# Reshaping a minibinder against an ArsR/SmtB transcription factor

The binder covers one face of a target helix and the neighbouring pair of strands with their connecting loop, a surface where nonpolar side chains lie among lysines and small polar residues. The target is an ArsR/SmtB family transcription factor from Deinococcus malanensis.

Target sequence: MSPAVHHDVLRALADPTRQQILEVLLQAEEARRRGECFAGTISQALGLSQPTISHHMKVLVDAGLISAKKKGTSVYYCLSHQGFQVLHDHLAPYLTATSESKETT

Starting 80-residue minibinder: DLKLSEVKTKEELFEYMEEKFPEDESEEMLILILMVVQVFDAASASDFREAIEILEEENKSPEIKEMVEIVKELLARLEA

Folding the sequences together gives this model.
Amino acid sequence: MSPAVHHDVLRALADPTRQQILEVLLQAEEARRRGECFAGTISQALGLSQPTISHHMKVLVDAGLISAKKKGTSVYYCLSHQGFQVLHDHLAPYLTATSESKETT
Amino acid sequence: DLKLSEVKTKEELFEYMEEKFPEDESEEMLILILMVVQVFDAASASDFREAIEILEEENKSPEIKEMVEIVKELLARLEA
């Protein structure tokens, strides 16, 4: 199970546009936590058509990196913990294995 | 019930789409509804055509087929 999910996350992240989308959402999340307004939209930030944005959002949702939620007469996107946790857990052994190698010299 | 011919704003379109697709709360469906609403708001014929192409490539359900017809009608209205 875990190998299939991290493959989906890696595939989703292998696109520079999707990385930029995640960065915009991260900035929006950080602004909210500071009590600040985030004025940008994904469309304005990236200069993409709405159908192109829609495609990227579907890929990110399927990978568990974002969620789409209804708010009144609109929909908003937010970062989703699940996909980032799966990737982190997959990479953690490699980080551990490579962080200790220099101490003996 | 709101008729499509009476829809003038993106908020009215969102409400219309919710009535048309009321029990599909899947994230995929929300994404597609937002796409259609945002394309309508931008009033760009090229975005409408791109949306139709995307929906027709994934045309596997009665809901998606109905959404294509809505987008085609809105495009025809823009180009009239």

The binder's first helix meets the target's strands and loop around Lys70 and Val75. Its second runs across the middle of the site, and its third sits against the target's Pro51. All structures and shifts in binding described here come from computation, not experiment. Each candidate is compared with the parent sequence, meaning the best design up to that point.

## 1. A51M

A51M, in the binder's third helix, is far inferior by the score. The parent's Ala51 only grazes the target's Pro51, and with methionine there is no reliable prediction of how the binder docks. A light contact can look like spare room, but this space is probably too tight for a long side chain.

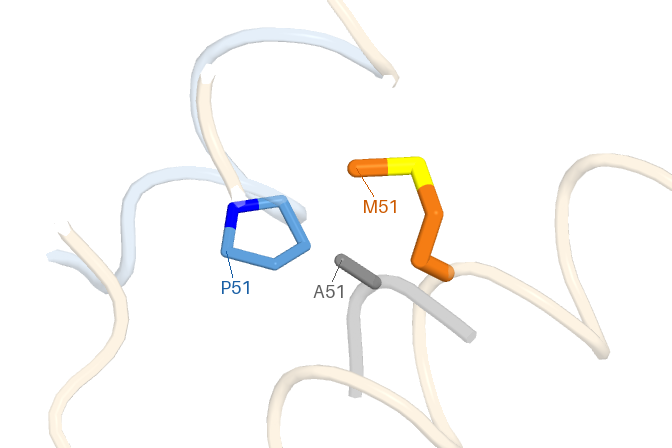
A51M beside the target's Pro51, with the old side chain in gray, the new one in orange and the target in blue. Here and below, any dashes link polar atoms that lie close in one sampled model; some don't hold up in repeat predictions, and the text doesn't count them.

## 2. E27F and A51D

Pairing E27F in the second helix with A51D also gives a far inferior candidate, with no dependable binding position. In the parent sequence, Glu27 lies against the target's Val61 and Ala68 and hydrogen-bonds to the Ala68 backbone. Phenylalanine's side chain cannot make that bond, while the new aspartate brings a charge next to the target's Pro51. Either could be responsible.

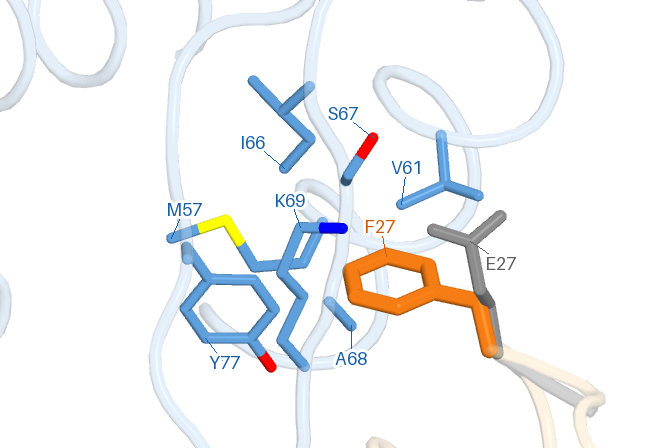
E27F laid onto the earlier design's pose, near target residues including Val61, Ser67 and Ala68.

## 3. Q38H and D47Y

By the score, Q38H with D47Y is inferior to the parent sequence. In the binder's second helix, Gln38 rests on the target's Gln50, whereas histidine hydrogen-bonds to the backbone of the target's Thr73. In the third helix, Tyr47 keeps aspartate's contact with the target's Pro51 and adds Ser49.

Although other contacts form too, the binder's Phe14 loses the target's Ser74 and Val75, and its Glu18 stops packing against Lys70. The gains may not repay this loosening of the first helix.

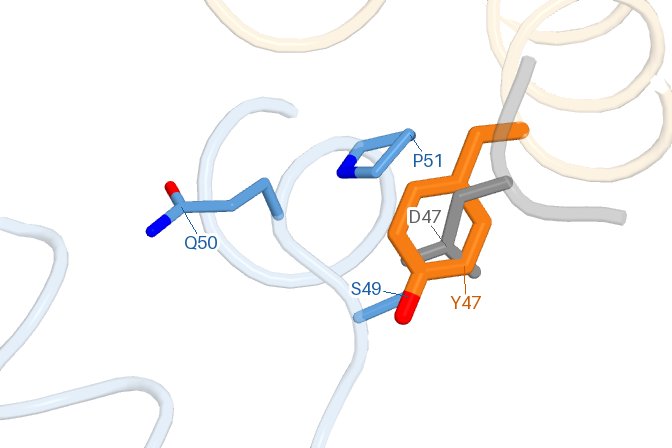
D47Y with the target's Ser49, Gln50 and Pro51.

## 4. Q38L and I54A

The candidate carrying Q38L and I54A is far inferior by the score. The binder's Gln38 and Ile54 originally touch the target's Gln50 and Pro51, respectively, and the altered binder cannot be placed with confidence. Leucine removes a polar amide and alanine shrinks a nonpolar contact on the third helix, but their effects cannot be separated.

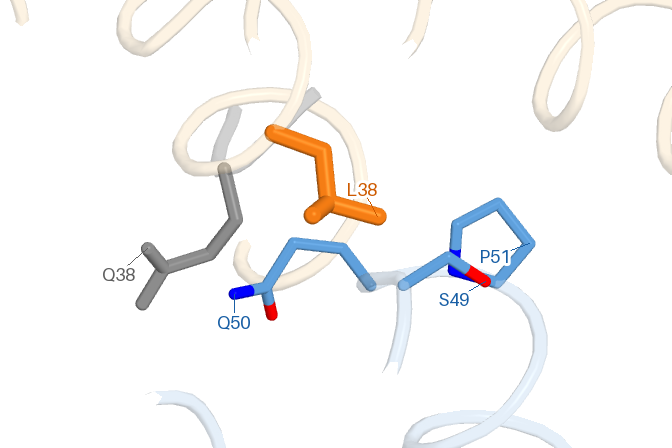
Q38L superimposed on the earlier design's pose, beside the target's Ser49, Gln50 and Pro51.

## 5. I31W

I31W proves far inferior to the parent sequence. The binder's Ile31 occupies the centre of the interface, reaching from the second helix to the target's Ser54, Met57, Val61, Ala68 and Tyr77. No convincing complex emerges with tryptophan. Its large, rigid rings probably overfill a hollow that isoleucine already fits.

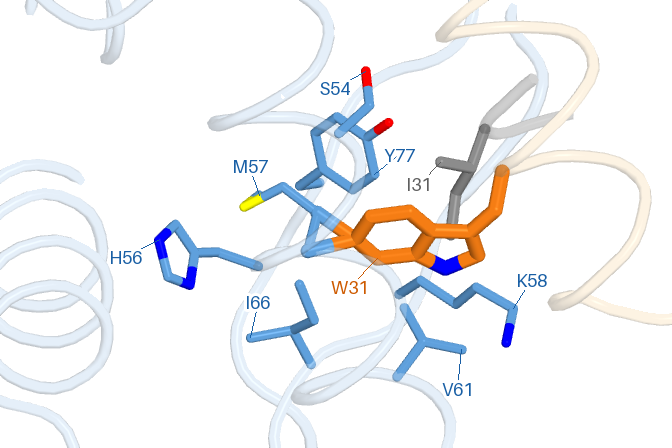
I31W among target residues including Ser54, Met57, Val61 and Tyr77.

## 6. E27A

On its own, E27A is far inferior by the score, and the binder's placement becomes uncertain. Alanine has neither the reach to cover the target's Val61 nor a side-chain group to bond with the backbone of its Ala68. This suggests that glutamate's length and polar tip help locate the binder, which also fits the earlier candidate containing E27F.

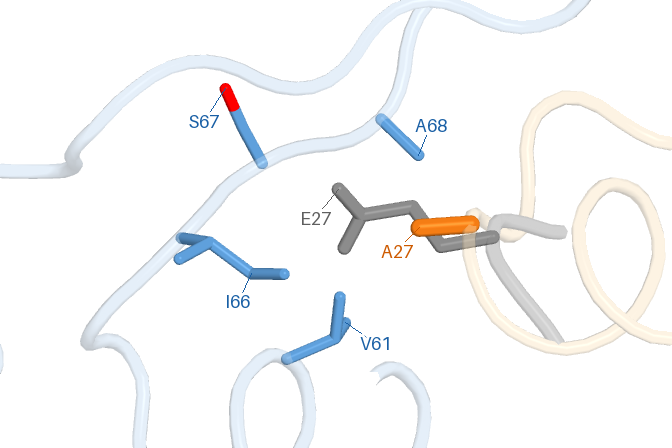
E27A facing the target's Val61, Ile66, Ser67 and Ala68.

## 7. V39L

Lengthening a second-helix side chain with V39L yields an inferior candidate. The binder's Val39 sits against the target's Pro51, but leucine, though larger, hardly touches it. The binder's Phe14 and Glu18 also lose some packing, while its Ile54 gains the target's His55 and its Glu58 forms a salt bridge with the target's Lys58. Valine's compact shape seems to seat the helix better.

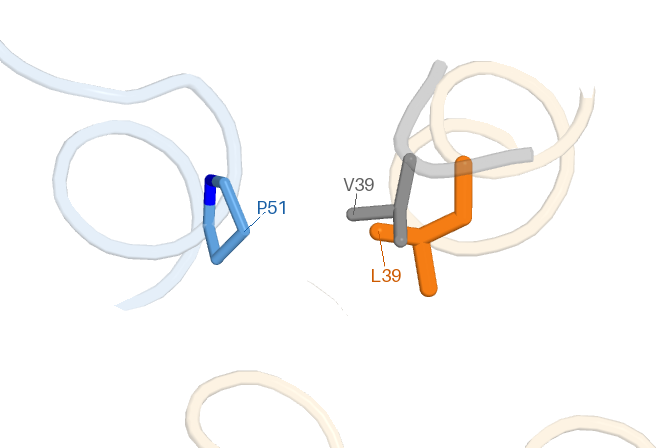
V39L at the target's Pro51, with the old binder laid onto the new pose.

## 8. L30I

L30I comes out about level with the parent sequence and is not carried forward. Leu30, in the binder's second helix, contacts the target's Lys70 and Val75, while isoleucine only brushes Lys70. Packing by the binder's Phe14 and Leu34 thins as well, but its Glu58 gains a salt bridge to the target's Lys58. The losses and the gain may roughly cancel.

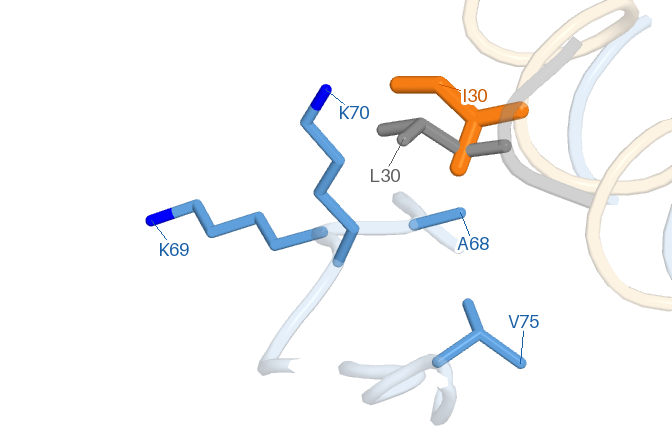
L30I alongside the target's Ala68, Lys69, Lys70 and Val75.

## 9. E28R and I31L

Together, E28R and I31L are far inferior by the score and leave no trustworthy docking arrangement. The parent's Glu28, in the second helix, lies against the target's Lys58, so arginine would bring two positive charges together. Leucine preserves the volume of the binder's Ile31 but moves its branch point within the central hollow. Charge, shape or both could explain the result.

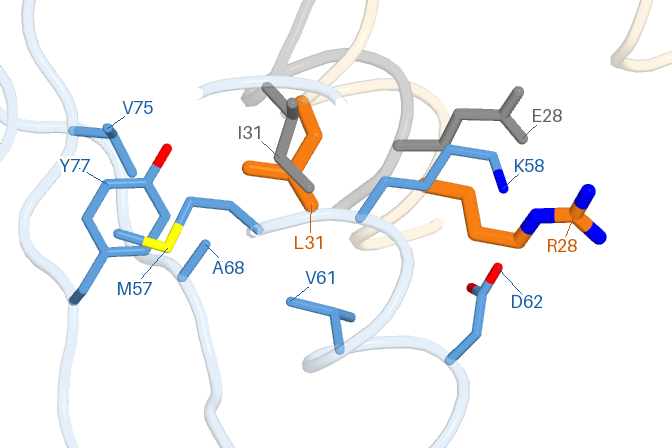
I31L and E28R with target residues including Met57, Lys58, Val61, Asp62 and Tyr77.

## 10. D47I

With D47I, the candidate is far inferior to the parent sequence. The binder's Asp47 touches the target's Pro51, and with isoleucine the bound position is unresolved. A nonpolar residue might seem a natural partner for proline, but this edge of the site may favor a short, polar side chain. The inferior candidate containing D47Y is consistent with that reading.

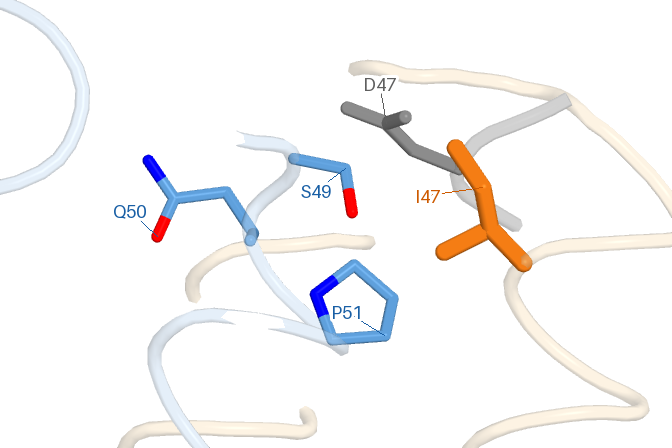
D47I next to the target's Ser49, Gln50 and Pro51.

## 11. F14N and I31R

The score rates F14N plus I31R as far inferior, and no credible complex is predicted. Asparagine removes the first-helix aromatic ring that covers the target's Lys70, Thr73, Ser74 and Val75. Arginine would put a long, charged side chain into the largely nonpolar centre, near the target's Lys58. Both are plausible liabilities, though neither is tested alone.

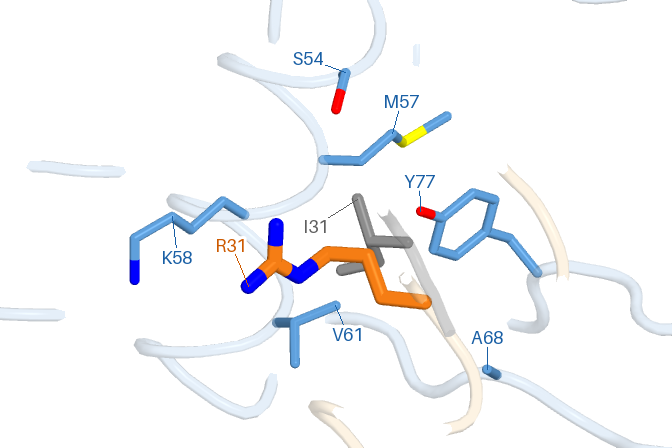
I31R amid the target's Ser54, Met57, Lys58, Val61, Ala68 and Tyr77.

## 12. A51S

A51S is far inferior by the score. Serine adds only a hydroxyl where the binder's alanine skims the target's Pro51, yet the docking again becomes unreliable. Taken with the methionine and aspartate variants, this suggests the position needs to be both small and nonpolar. Alanine's strong preference for helices may matter too.

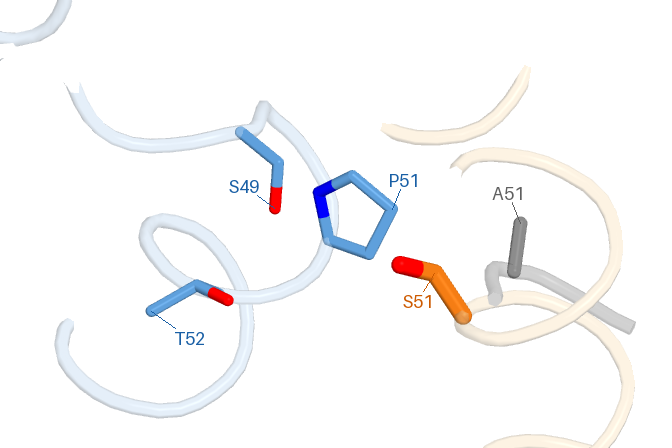
A51S placed on the earlier design's pose, near the target's Ser49, Pro51 and Thr52.

## 13. E18P

Introducing E18P into the first helix makes the candidate far inferior. The binder's Glu18 lies along the target's Lys70 and forms a salt bridge with it, while the proline version finds no well-defined position on the target. Proline removes the charge and lacks the backbone hydrogen that a regular helix needs, so it may disturb both contact and fold.

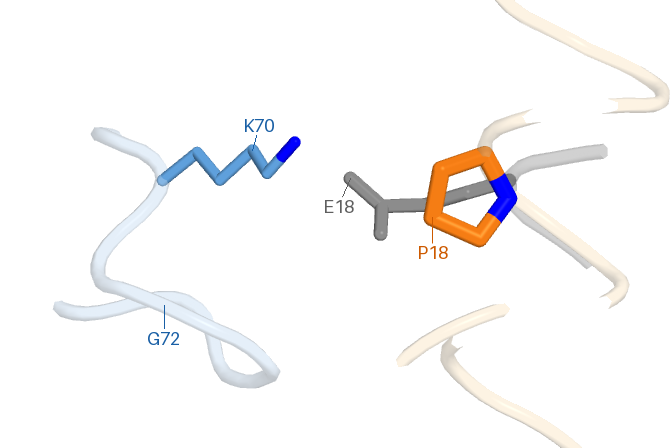
E18P overlaid on the earlier design's pose, with the target's Lys70 and Gly72.

## 14. L34D

L34D, in the second helix, is superior by the score and becomes the parent sequence. The binder's Leu34 contacts the target's Val75 and Tyr77, while aspartate keeps only Val75. Elsewhere, the binder's Phe14 loses the target's Ser74, and its Glu58 gains packing and a salt bridge with the target's Lys58.

That bridge also appears with V39L and L30I, which bring no improvement, so the contacts do not fully explain this result. An extra negative charge may suit a surface bearing several lysines.

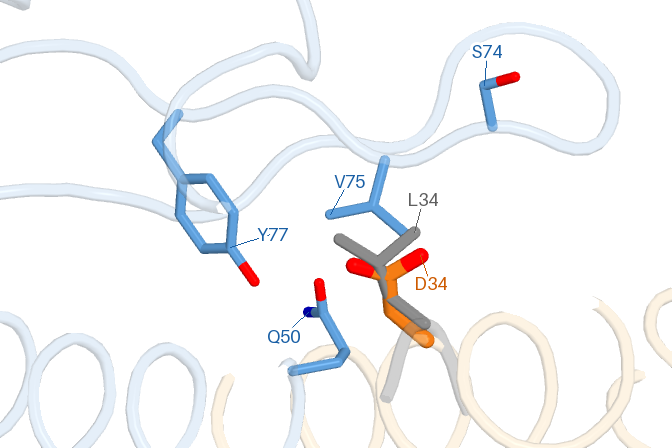
L34D with the target's Gln50, Ser74, Val75 and Tyr77.

## 15. L78A

Adding L78A to the new parent sequence leaves the score essentially unchanged, and the change is not kept. This position lies in the binder's fourth helix, where neither leucine nor alanine makes lasting contact with the target. The binder's Ile31 loses its contact with the target's Ala68, apparently at little cost.

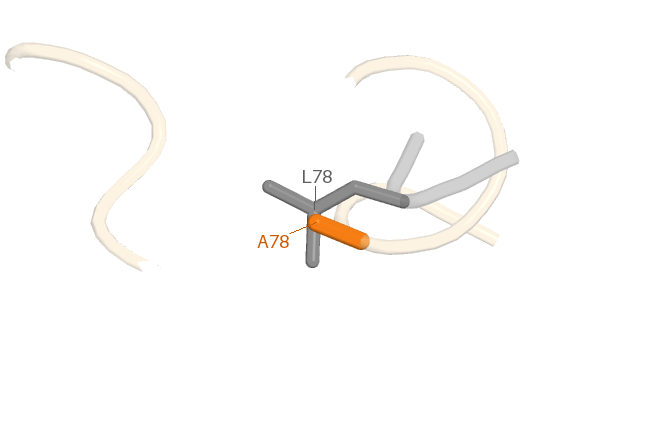
L78A, with no target residue close enough to be drawn.

## 16. E28N and M35I

E28N combined with M35I, both in the second helix, is far inferior by the score. In this parent, Glu28 sits near the like-charged Asp62 of the target, and asparagine replaces that pairing with a hydrogen bond to the target's Lys58. Meanwhile, the binder's Met35 spans the target's Pro51 and Ser54, but isoleucine reaches only Ser54.

Although the binder's Ile54 picks up the target's His55, its central Ile31 loses the target's Ser54, Met57 and Tyr77. That loss probably outweighs the new hydrogen bond, whichever change causes it.

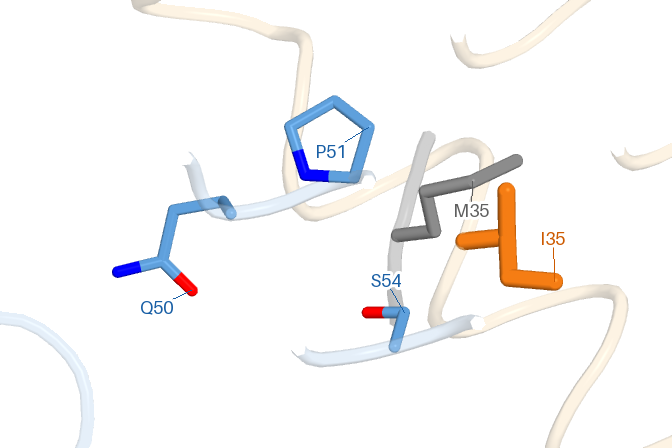
M35I beside the target's Gln50, Pro51 and Ser54.

## 17. E23Y and E50V

The candidate with E23Y and E50V is inferior to the parent sequence. Glu23, in a binder loop, has no persistent target contact, and tyrosine only glances off the target's Lys70. In the third helix, Val50 still touches the target's Pro51 but gives up glutamate's hydrogen bonds to Ser49 and Thr52. Those lost bonds are the likelier cause, though neither change is isolated.

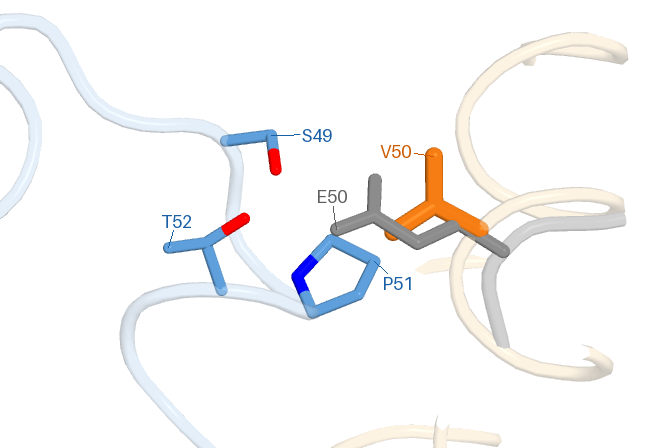
E50V against the target's Ser49, Pro51 and Thr52.

## 18. L2M and L32N

By the score, L2M with L32N is superior, and both changes join L34D. Position 2, in the binder's opening loop, makes no sustained target contact before or after. Leu32 in the second helix makes none either, but asparagine there hydrogen-bonds to the target's Lys58. The new bond is a plausible source of the gain, although a contribution from L2M cannot be excluded.

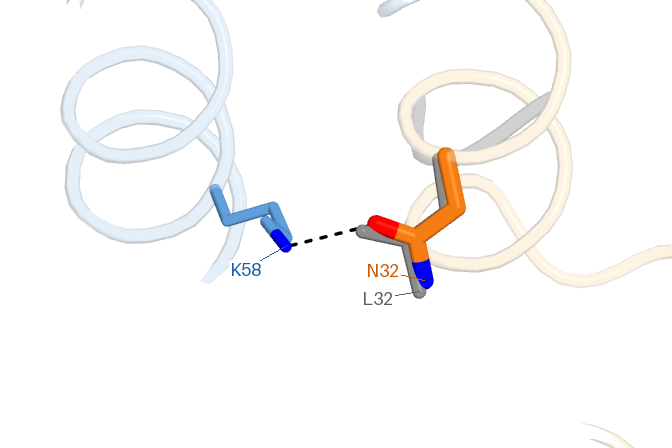
L32N with the target's Lys58.

## The resulting design

The best design overall is candidate 18, carrying L2M, L32N and L34D. It is far superior to the starting design by the score, and its interface is predicted with confidence.

Final sequence: DMKLSEVKTKEELFEYMEEKFPEDESEEMLINIDMVVQVFDAASASDFREAIEILEEENKSPEIKEMVEIVKELLARLEA

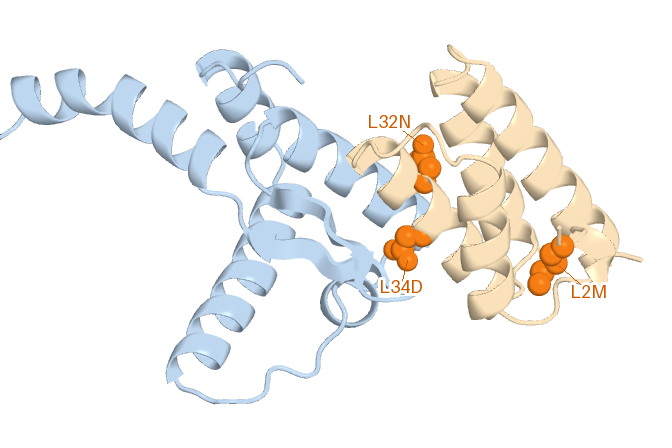
The whole final complex, with the target in pale blue, the binder in pale orange and the side chains that differ from the start as orange spheres.

## What this target wants from a binder

The predictions favor a closely fitted nonpolar centre. The binder's Ile31 fills the space between the target's helix and strands, while its Phe14 and Leu30 cover the target's Lys70 and Val75. The target's Pro51 is surrounded by the binder's Met35, Val39, Ala51 and Ile54, with Asp47 alongside. Exact shape appears to matter, especially the small alanine at binder position 51 and the compact valine at 39.

Around that centre, the predictions favor acidic and polar side chains. The binder's Glu18 pairs with the target's Lys70, its Glu27 bonds to the backbone of the target's Ala68, and its Glu50 bonds to the target's Ser49 and Thr52. The binder's Asn32 and Glu58 both engage the target's Lys58, and aspartate is preferred to leucine at binder position 34.

For stronger predicted binding, avoid bulky or charged residues at binder position 31, larger or polar ones at 51, and proline at 18. Be wary of replacing the acidic residues at 27, 47 or 50 with nonpolar ones, or of accepting a new peripheral contact that costs packing at the centre.